# Mutations in a minibinder against a Desulfovibrio ASCH domain-containing protein

The binder covered a surface of a Desulfovibrio ASCH domain-containing protein formed largely by loops, where positively charged arginine and lysine side chains lay alongside a tryptophan and a leucine. All structures and outcomes described here were computed, and none was tested in the laboratory.

Target sequence: MLYPVITIRQPWAALIVSGIKDVENRNWRLPDKYRNCTVLVHASAKPRFSNANADRELLARGHKNLASAFPRLFHDINMTGHIIGAVWFKGCDLAGLNPTSTWCDIESTFWWMIEKGMPIHPIPAKGKLRFWEFNYPHSIVWPQEARK

Starting binder, 65 residues: MEVVEGFRDKELNILTLPNPDDPDGDDDDAITVSLDAVTMEPVDDATLVTLPDGRQFKVEIIDYN

Predicted complex (target, then binder):
Amino acid sequence: MLYPVITIRQPWAALIVSGIKDVENRNWRLPDKYRNCTVLVHASAKPRFSNANADRELLARGHKNLASAFPRLFHDINMTGHIIGAVWFKGCDLAGLNPTSTWCDIESTFWWMIEKGMPIHPIPAKGKLRFWEFNYPHSIVWPQEARK
Amino acid sequence: MEVVEGFRDKELNILTLPNPDDPDGDDDDAITVSLDAVTMEPVDDATLVTLPDGRQFKVEIIDYN
């Protein structure tokens, strides 16, 4: 099936698909057509942010360190250049002085609010700017839907 | 000249282009320019965009809004 994809730099991509990070911070608005649908998450091929930088950001947001924020062992924050999961965006807020999550970055312009995330087996892919398309060989089924 | 996707945002009045030195696509290294600062010319099925510094891109313009 053809899915929209968004490229996100590690460790944030892994934290989103694991359900730990519930906001994506961007300086451009989430287009309406990518709300309330399945979007694949591609981990950027760029090296992830260093532990010192990531831990500082995590500490400022009330997390102890990267290890505490990333408790599931089968997700690798060093996995780059791969589609690693799926995300469901529920909305887009203009950033302000009253964040609604510890993951809101007040220095960004927009907060993309995340309803849920899910990991998938990594698939190598070359990233593209903004939203792009990938032909995934299966249907994405959210765990809540699968139990129904 | 290879055609690249360029993202036009009319609300922010900007054009965002992939960085030729980092085509693997995230916002950190993308080229962002004001729409008022570029020139655009139709070329085949694309647009020839000239930046203020003289760099040129053959662009498929994707309207963001």
């Amino acid at each position: 099936m053809l899915y929209p994809v968004i490229t996100i730099r590690q460790p944030w991509a892994a934290l989103i698909v694991s359900g730990i990070k519930d906001v994506e911070n961007r300086n451009w608005r989430l287009p309406d057509k990518y709300r309330n649908c399945t979007v694949l998450v591609h981990a950027s091929a760029k090296p992830r942010f260093s532990n010192a930088n990531a831990d500082r950001e995590l500490l400022a947001r009330g997390h102890k360190n990267l290890a505490s924020a990333f408790p599931r062992l089968f997700h690798d924050i060093n996995m780059t250049g791969h589609i690693i999961g799926a995300v469901w965006f529920k909305g887009c807020d203009l950033a302000g002085l009253n964040p609604t999550s510890t993951w809101c970055d007040i220095e960004s312009t927009f907060w993309w609010m995340i309803e849920k995330g899910m990991p998938i087996h990594p698939i190598p892919a070359k990233g593209k700017l903004r939203f792009w398309e990938f032909n995934y060989p299966h249907s994405i089924v959210w765990p809540q839907e699968a139990r129904k | 000249m290879e055609v690249v996707e360029g993202f036009r945002d009319k609300e922010l009045n900007i054009l965002t282009l992939p960085n030729p030195d980092d085509p693997d696509g995230d916002d950190d290294d993308a080229i962002t320019v004001s729409l008022d600062a570029v020139t655009m010319e139709p070329v085949d099925d694309a647009t020839l965009v000239t930046l203020p510094d003289g760099r040129q891109f053959k662009v498929e313009i994707i309207d963001y809004n």

In the starting design, binder Phe7, on the first strand, lay against target Leu129 and Arg130, and binder Thr16, on the second, hydrogen-bonded to the same arginine. An aspartate-rich binder loop formed salt bridges with target Arg26 and Lys46.

## Tyrosine 64 to proline

Mutating tyrosine 64 to proline left predicted affinity essentially unchanged, and the starting design was retained. The tyrosine, in a loop at the binder's C-terminal end, had rested against target Trp28, Pro31 and Arg130. Proline made no lasting contact, suggesting that the aromatic packing had contributed little.

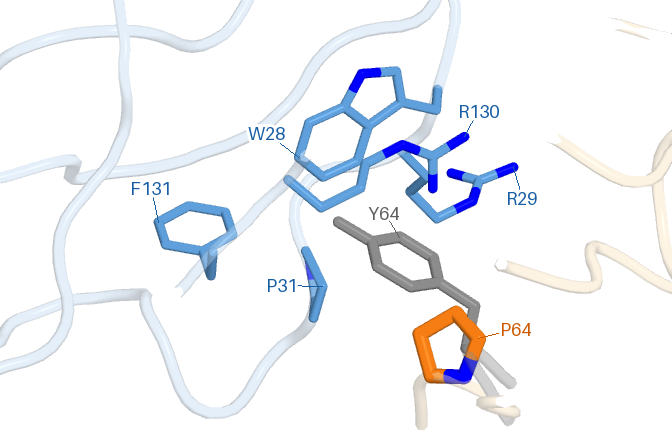
Tyrosine 64 (gray) to proline (orange), with target residues including Trp28, Pro31 and Arg130 in blue. Only one of the repeated predictions is pictured each time, with dashes for its possible hydrogen bonds; a bond that most other predictions lack is treated as absent in the text.

## Tyrosine 64 to glutamate

Changing tyrosine 64 to glutamate greatly increased predicted affinity, giving the best design so far. A salt bridge to target Arg130 replaced the ring's packing. Elsewhere, binder Asp27 also paired with that arginine, and binder Asp24 and Gly25 gained contacts with target Ser44 and Leu129, respectively. Since proline had removed the ring without benefit, the gain probably came from the added negative charge.

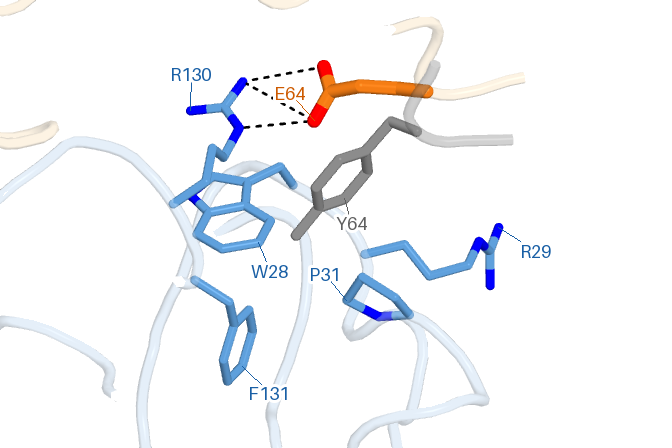
Tyrosine 64 to glutamate, with target Trp28, Pro31 and Arg130.

## Proline 18 to leucine

With Glu64 carried forward, mutating proline 18 to leucine sharply decreased predicted affinity. The loop proline had lain against target Leu129, whereas the mutant could not be placed reliably on the target. Leucine is also nonpolar, so proline's compact ring or its restraint on the backbone may have mattered.

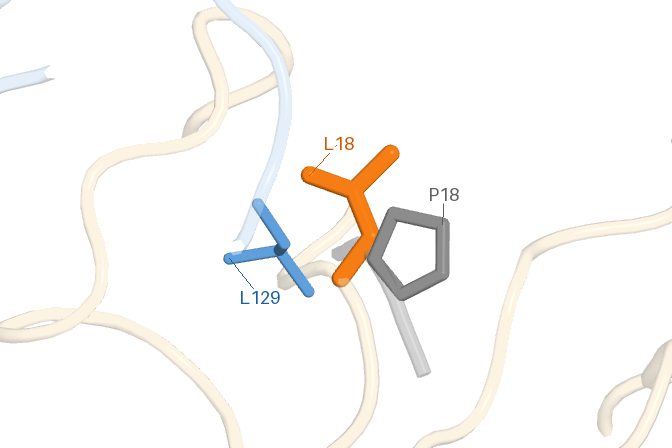
Proline 18 to leucine, with target Leu129.

## Proline 18 to lysine

The design changing proline 18 to lysine ranked lower. Lysine still touched target Leu129, but binder Asp22 lost its salt bridge to target Lys46, and binder Asp24 separated from target Ser44. Both replacements were consistent with proline helping to position the acidic loop that followed it.

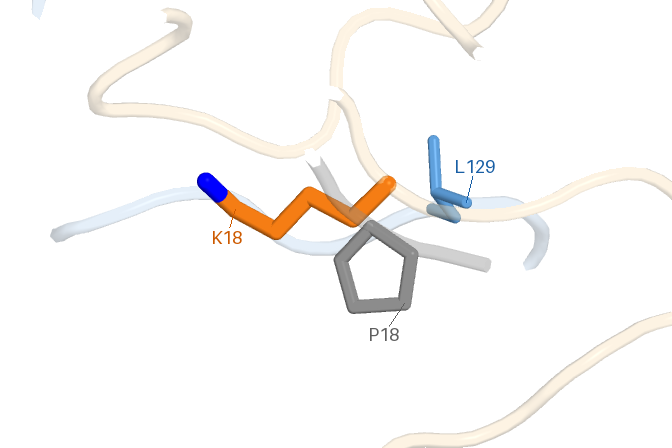
Proline 18 to lysine, with target Leu129.

## Phenylalanine 7 to valine

Predicted affinity decreased steeply on mutating phenylalanine 7 to valine. The ring had covered target Leu129 and Arg130, and without it no dependable binding arrangement emerged. Valine suits a strand but probably could not supply the same broad packing surface.

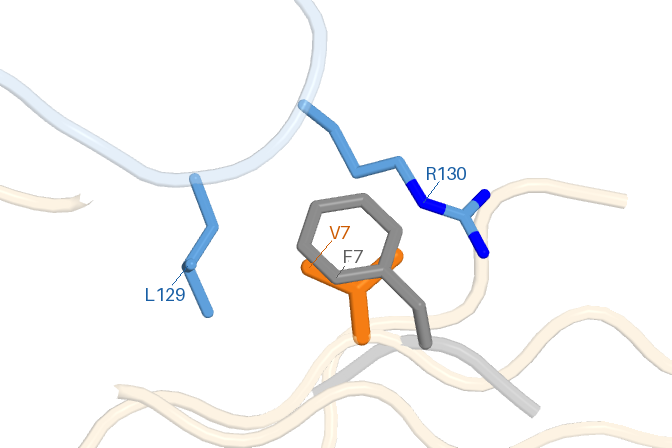
Phenylalanine 7 to valine, with target Leu129 and Arg130.

## Aspartate 27 to asparagine and aspartate 28 to proline

Mutating aspartate 27 to asparagine together with aspartate 28 to proline increased predicted affinity, and both were carried forward. Binder Asp27 had formed salt bridges with target Arg26 and Arg130, and binder Asp28 with target Arg9. The new asparagine only grazed the target's own Asn27, and proline had no stable partner.

The binder shifted, however, bringing its Asp22 to target Arg9, its Asp24 to target Thr7, and its Asp21 into a backbone hydrogen bond with target Lys46. This arrangement may have outweighed the lost bridges, although neither mutation could be credited alone.

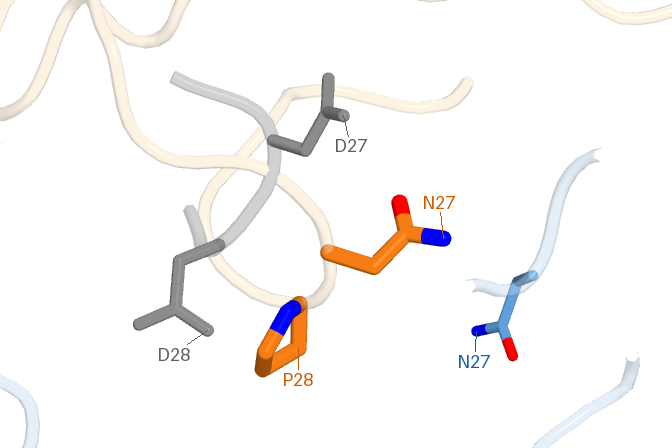
Aspartate 27 to asparagine and aspartate 28 to proline near target Asn27, with the old binder overlaid on the new pose.

## Proline 28 to glutamate

Changing proline 28 to glutamate produced a design that ranked higher and became the best so far. Where proline had lacked a partner, glutamate formed a salt bridge with target Arg48, plausibly anchoring the loop at another positive charge. Binder Asp26 also gained packing against target Leu129 and a hydrogen bond to the backbone of target Arg130.

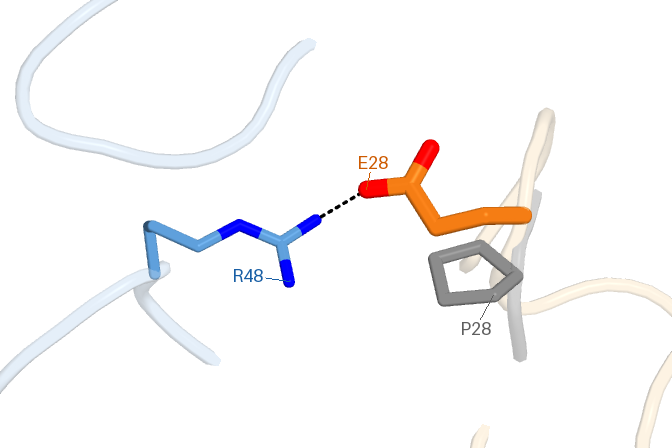
Proline 28 to glutamate, with target Arg48.

## Asparagine 27 to aspartate and glutamate 28 to tyrosine

Together, the mutations asparagine 27 to aspartate and glutamate 28 to tyrosine decreased predicted affinity. Aspartate recovered its bridges to target Arg26 and Arg130. Tyrosine gave up the bridge to target Arg48 but settled against target Ile8, Arg9 and Arg26. The binder moved, and its Asp24 lost packing with target Thr7 and Ser44. The new contacts apparently did not repay these losses, though the two mutations' effects were not separated.

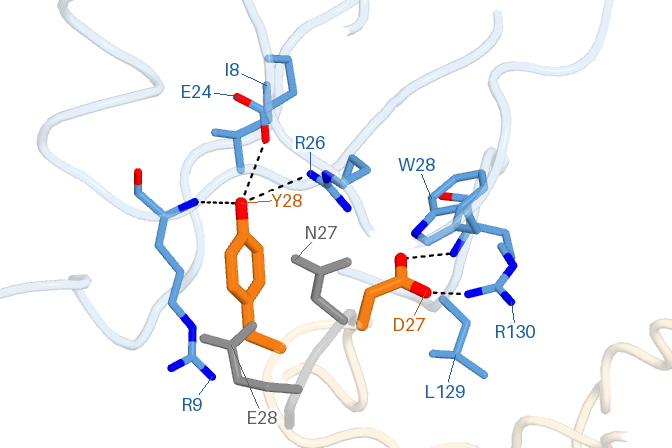
Asparagine 27 to aspartate and glutamate 28 to tyrosine near target Ile8, Arg9, Arg26 and Arg130, with the old binder overlaid on the new pose.

## Glutamate 5 to alanine

Mutating glutamate 5 to alanine made no appreciable difference to the ranking and was not kept. This first-strand glutamate had only brushed target Lys128, and alanine made no persistent contact. A charge at the margin of the interface seemed dispensable.

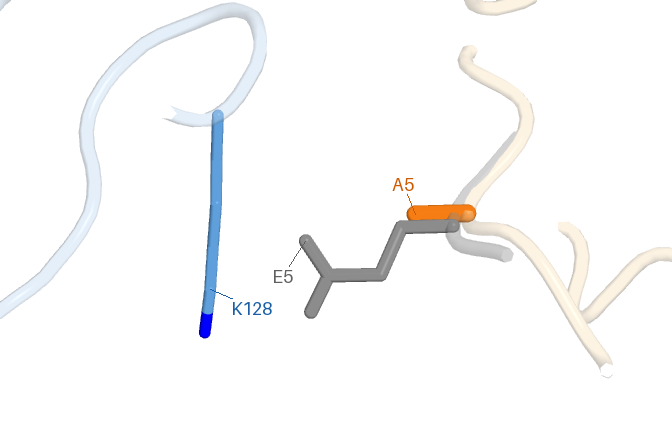
Glutamate 5 to alanine, with target Lys128.

## Leucine 17 to phenylalanine

The mutation of leucine 17 to phenylalanine caused a large decrease in predicted affinity. Leucine, on the second strand, had scarcely reached target Leu129, yet the mutant had no well-defined position on the target. The contacts did not explain this, although the larger ring might have disturbed the binder's own fold.

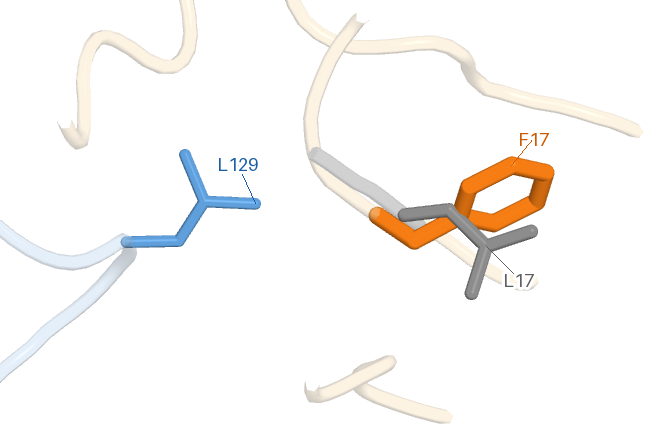
Leucine 17 to phenylalanine, with target Leu129.

## Aspartate 24 to tyrosine

On changing aspartate 24 to tyrosine, the design ranked far lower. The loop aspartate had nestled among target Thr7, Ser44 and Gly127, hydrogen-bonding to Ser44 and the backbone of Ala45. Tyrosine instead lay along target Ala45, Lys46 and Pro47, and the binder shifted. The ring was probably a poor match for this small polar site.

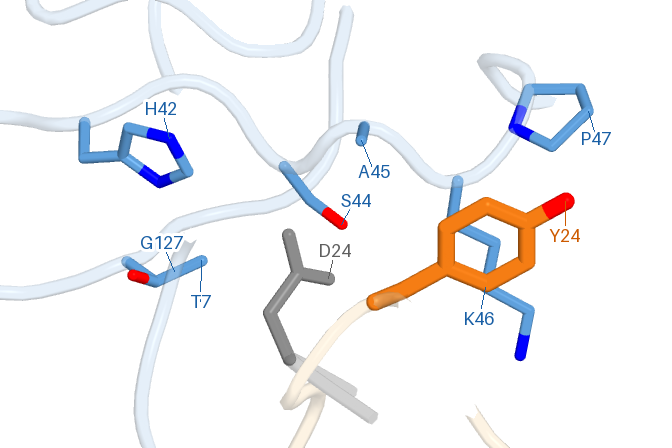
Aspartate 24 to tyrosine, with target Thr7, Ser44, Ala45, Lys46 and Pro47.

## Phenylalanine 7 to methionine

Changing phenylalanine 7 to methionine greatly decreased predicted affinity. The ring's packing on target Leu129 and Arg130 gave way to an uncertain binding geometry. As with valine, nonpolar character alone appeared insufficient.

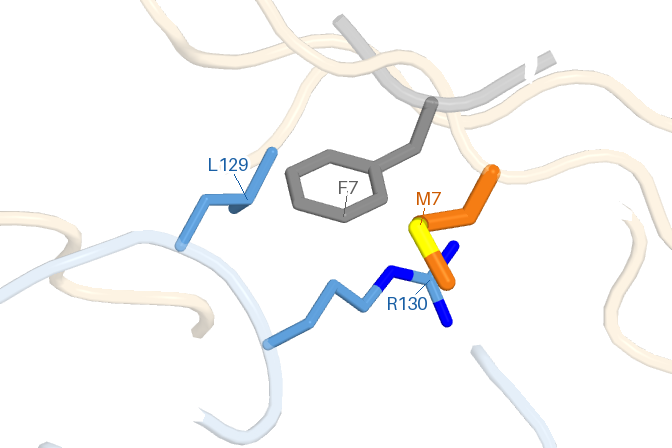
Phenylalanine 7 to methionine, with target Leu129 and Arg130.

## Aspartate 24 to glutamine

The design mutating aspartate 24 to glutamine ranked much lower. Glutamine preserved the hydrogen bonds to target Ser44 and Ala45 but no longer packed against Thr7 or Ser44, and binder Asp21 lost its bond to target Lys46. Aspartate's short reach or its charge therefore seemed to matter beyond hydrogen bonding.

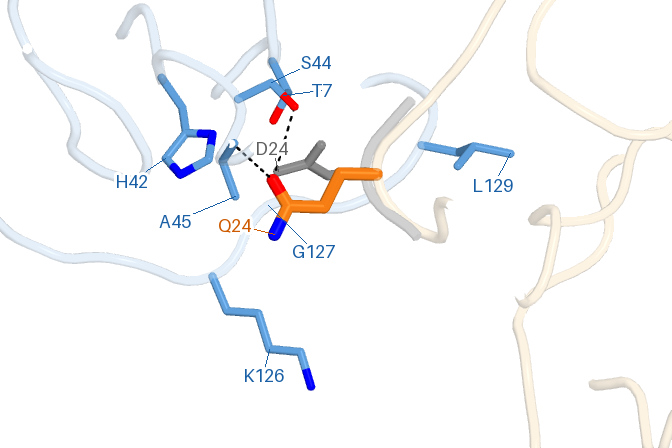
Aspartate 24 to glutamine, with target Thr7, Ser44, Ala45 and Gly127.

## Phenylalanine 7 to tyrosine and asparagine 27 to aspartate

Combining phenylalanine 7 to tyrosine with asparagine 27 to aspartate sharply decreased predicted affinity. Tyrosine stayed against target Leu129 and Arg130, and aspartate again bridged target Arg26 and Arg130. As in the previous return to Asp27, the binder shifted and its Asp24 lost packing with target Thr7 and Ser44. That repetition cast suspicion on Asp27, but a cost from tyrosine's hydroxyl could not be excluded.

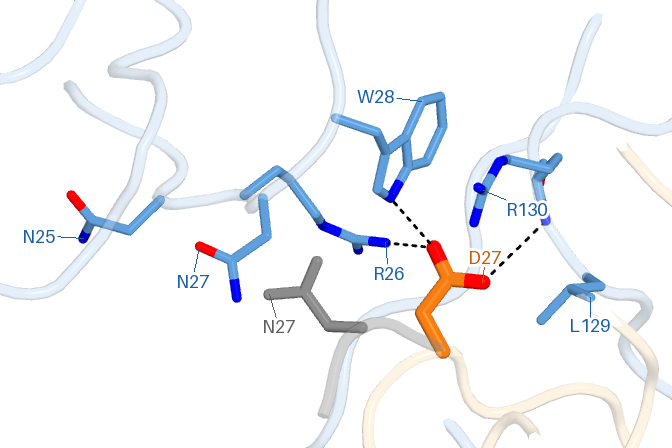
Asparagine 27 to aspartate, with target Arg26, Trp28, Leu129 and Arg130.

## Aspartate 24 to threonine

Predicted affinity was far lower after mutating aspartate 24 to threonine. Threonine touched only target Ala45 and made neither of aspartate's hydrogen bonds. In the repositioned binder, Asp22 and Asp26 lost their bridges to target Arg9 and Arg26. Small size without a carboxylate was apparently not enough.

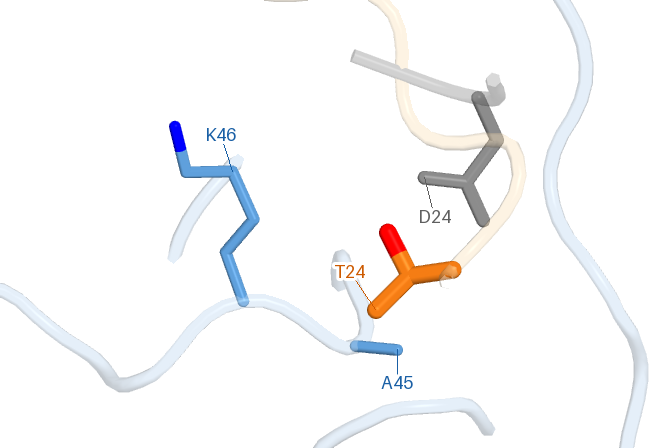
Aspartate 24 to threonine near target Ala45 and Lys46, with the old binder overlaid on the new pose.

## Phenylalanine 7 to glutamate

Mutating phenylalanine 7 to glutamate gave a design that ranked far lower. No trustworthy placement was found, although the ring had lain beside the positive charge of target Arg130. The position seemed to need a flat surface against that arginine and target Leu129 more than an opposite charge.

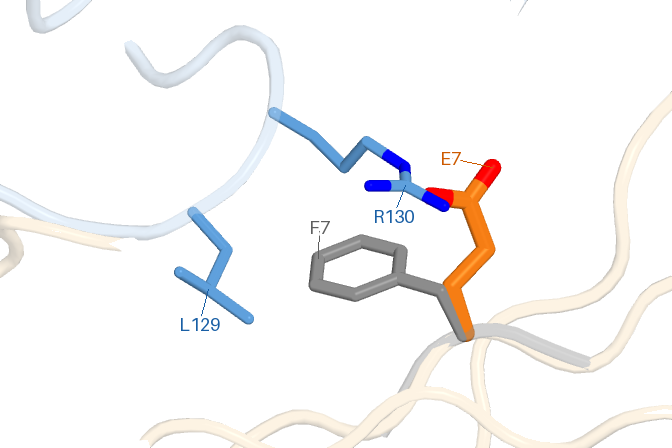
Phenylalanine 7 to glutamate near target Leu129 and Arg130, with the variant overlaid on the earlier design's pose.

## Aspartate 22 to glutamine

A large decrease in predicted affinity followed the mutation of aspartate 22 to glutamine. The loop aspartate had formed a salt bridge with target Arg9 while leaning on Lys46, whereas neutral glutamine only hydrogen-bonded to that lysine. The binder moved and its Thr16 lost hold of target Arg130, suggesting that the bridge had helped align the wider interface.

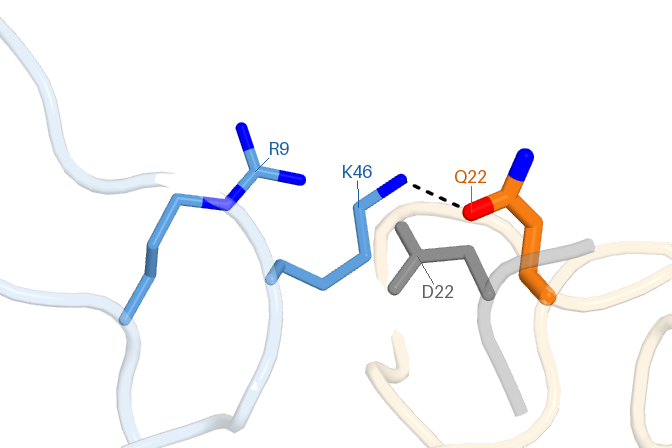
Aspartate 22 to glutamine, with target Arg9 and Lys46.

## Aspartate 22 to glutamate

Changing aspartate 22 to glutamate also decreased predicted affinity steeply. Glutamate kept the charge but paired with target Lys46 instead of Arg9, and the shifted binder again lost the hydrogen bond from its Thr16 to target Arg130. Both replacements were one carbon longer than aspartate, so length probably mattered here.

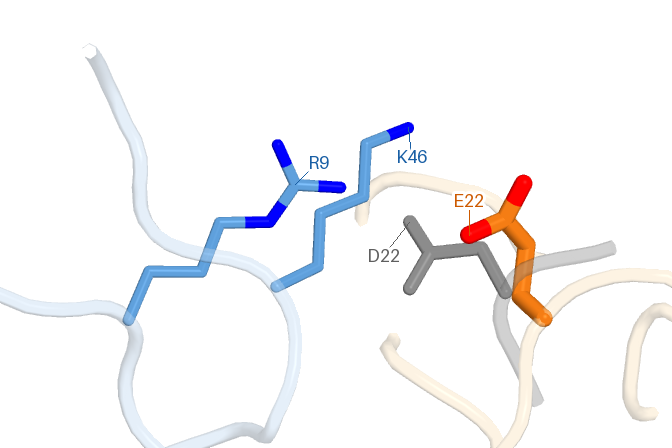
Aspartate 22 to glutamate, with target Arg9 and Lys46.

## The final design and the target's preferences

The best design overall carried tyrosine 64 to glutamate, aspartate 27 to asparagine and, by way of proline, aspartate 28 to glutamate. It ranked far higher than the start, and its interface was predicted with confidence.

Final binder: MEVVEGFRDKELNILTLPNPDDPDGDNEDAITVSLDAVTMEPVDDATLVTLPDGRQFKVEIIDEN

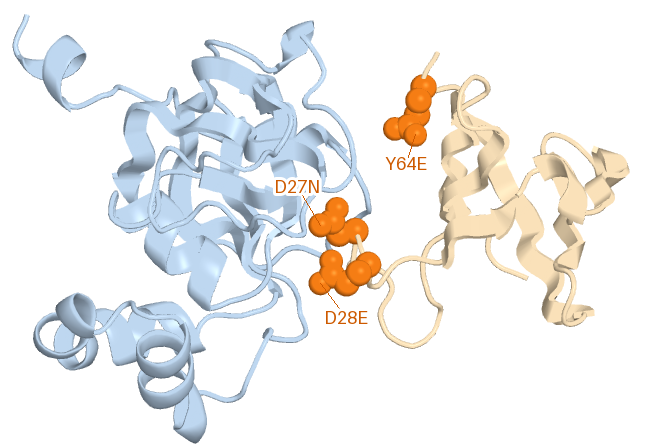
The final complex, with the target pale blue, the binder pale orange and side chains that differ from the start as orange spheres.

The predictions favored a binder with precisely placed acidic side chains. Binder Asp22 paired with target Arg9, and binder Asp24 fitted against target Thr7, Ser44 and Ala45, with aspartate preferred over every alternative tried at either position. Glutamates suited binder positions 28 and 64, where they reached target Arg48 and Arg130. Binder Asp26 and Asp29 added salt bridges but were never mutated. Neutral asparagine appeared preferable at binder position 27, although it was only changed alongside other mutations.

Around target Leu129 and Arg130, the predictions favored keeping the binder's flat Phe7 ring, its rigid Pro18 and the neighboring Leu17. They disfavored nonaromatic residues at binder position 7, a bulky ring at 17, longer side chains at 22, and neutral ones at 24. Added contacts also brought no predicted benefit when they came with a shift that unseated binder Asp24.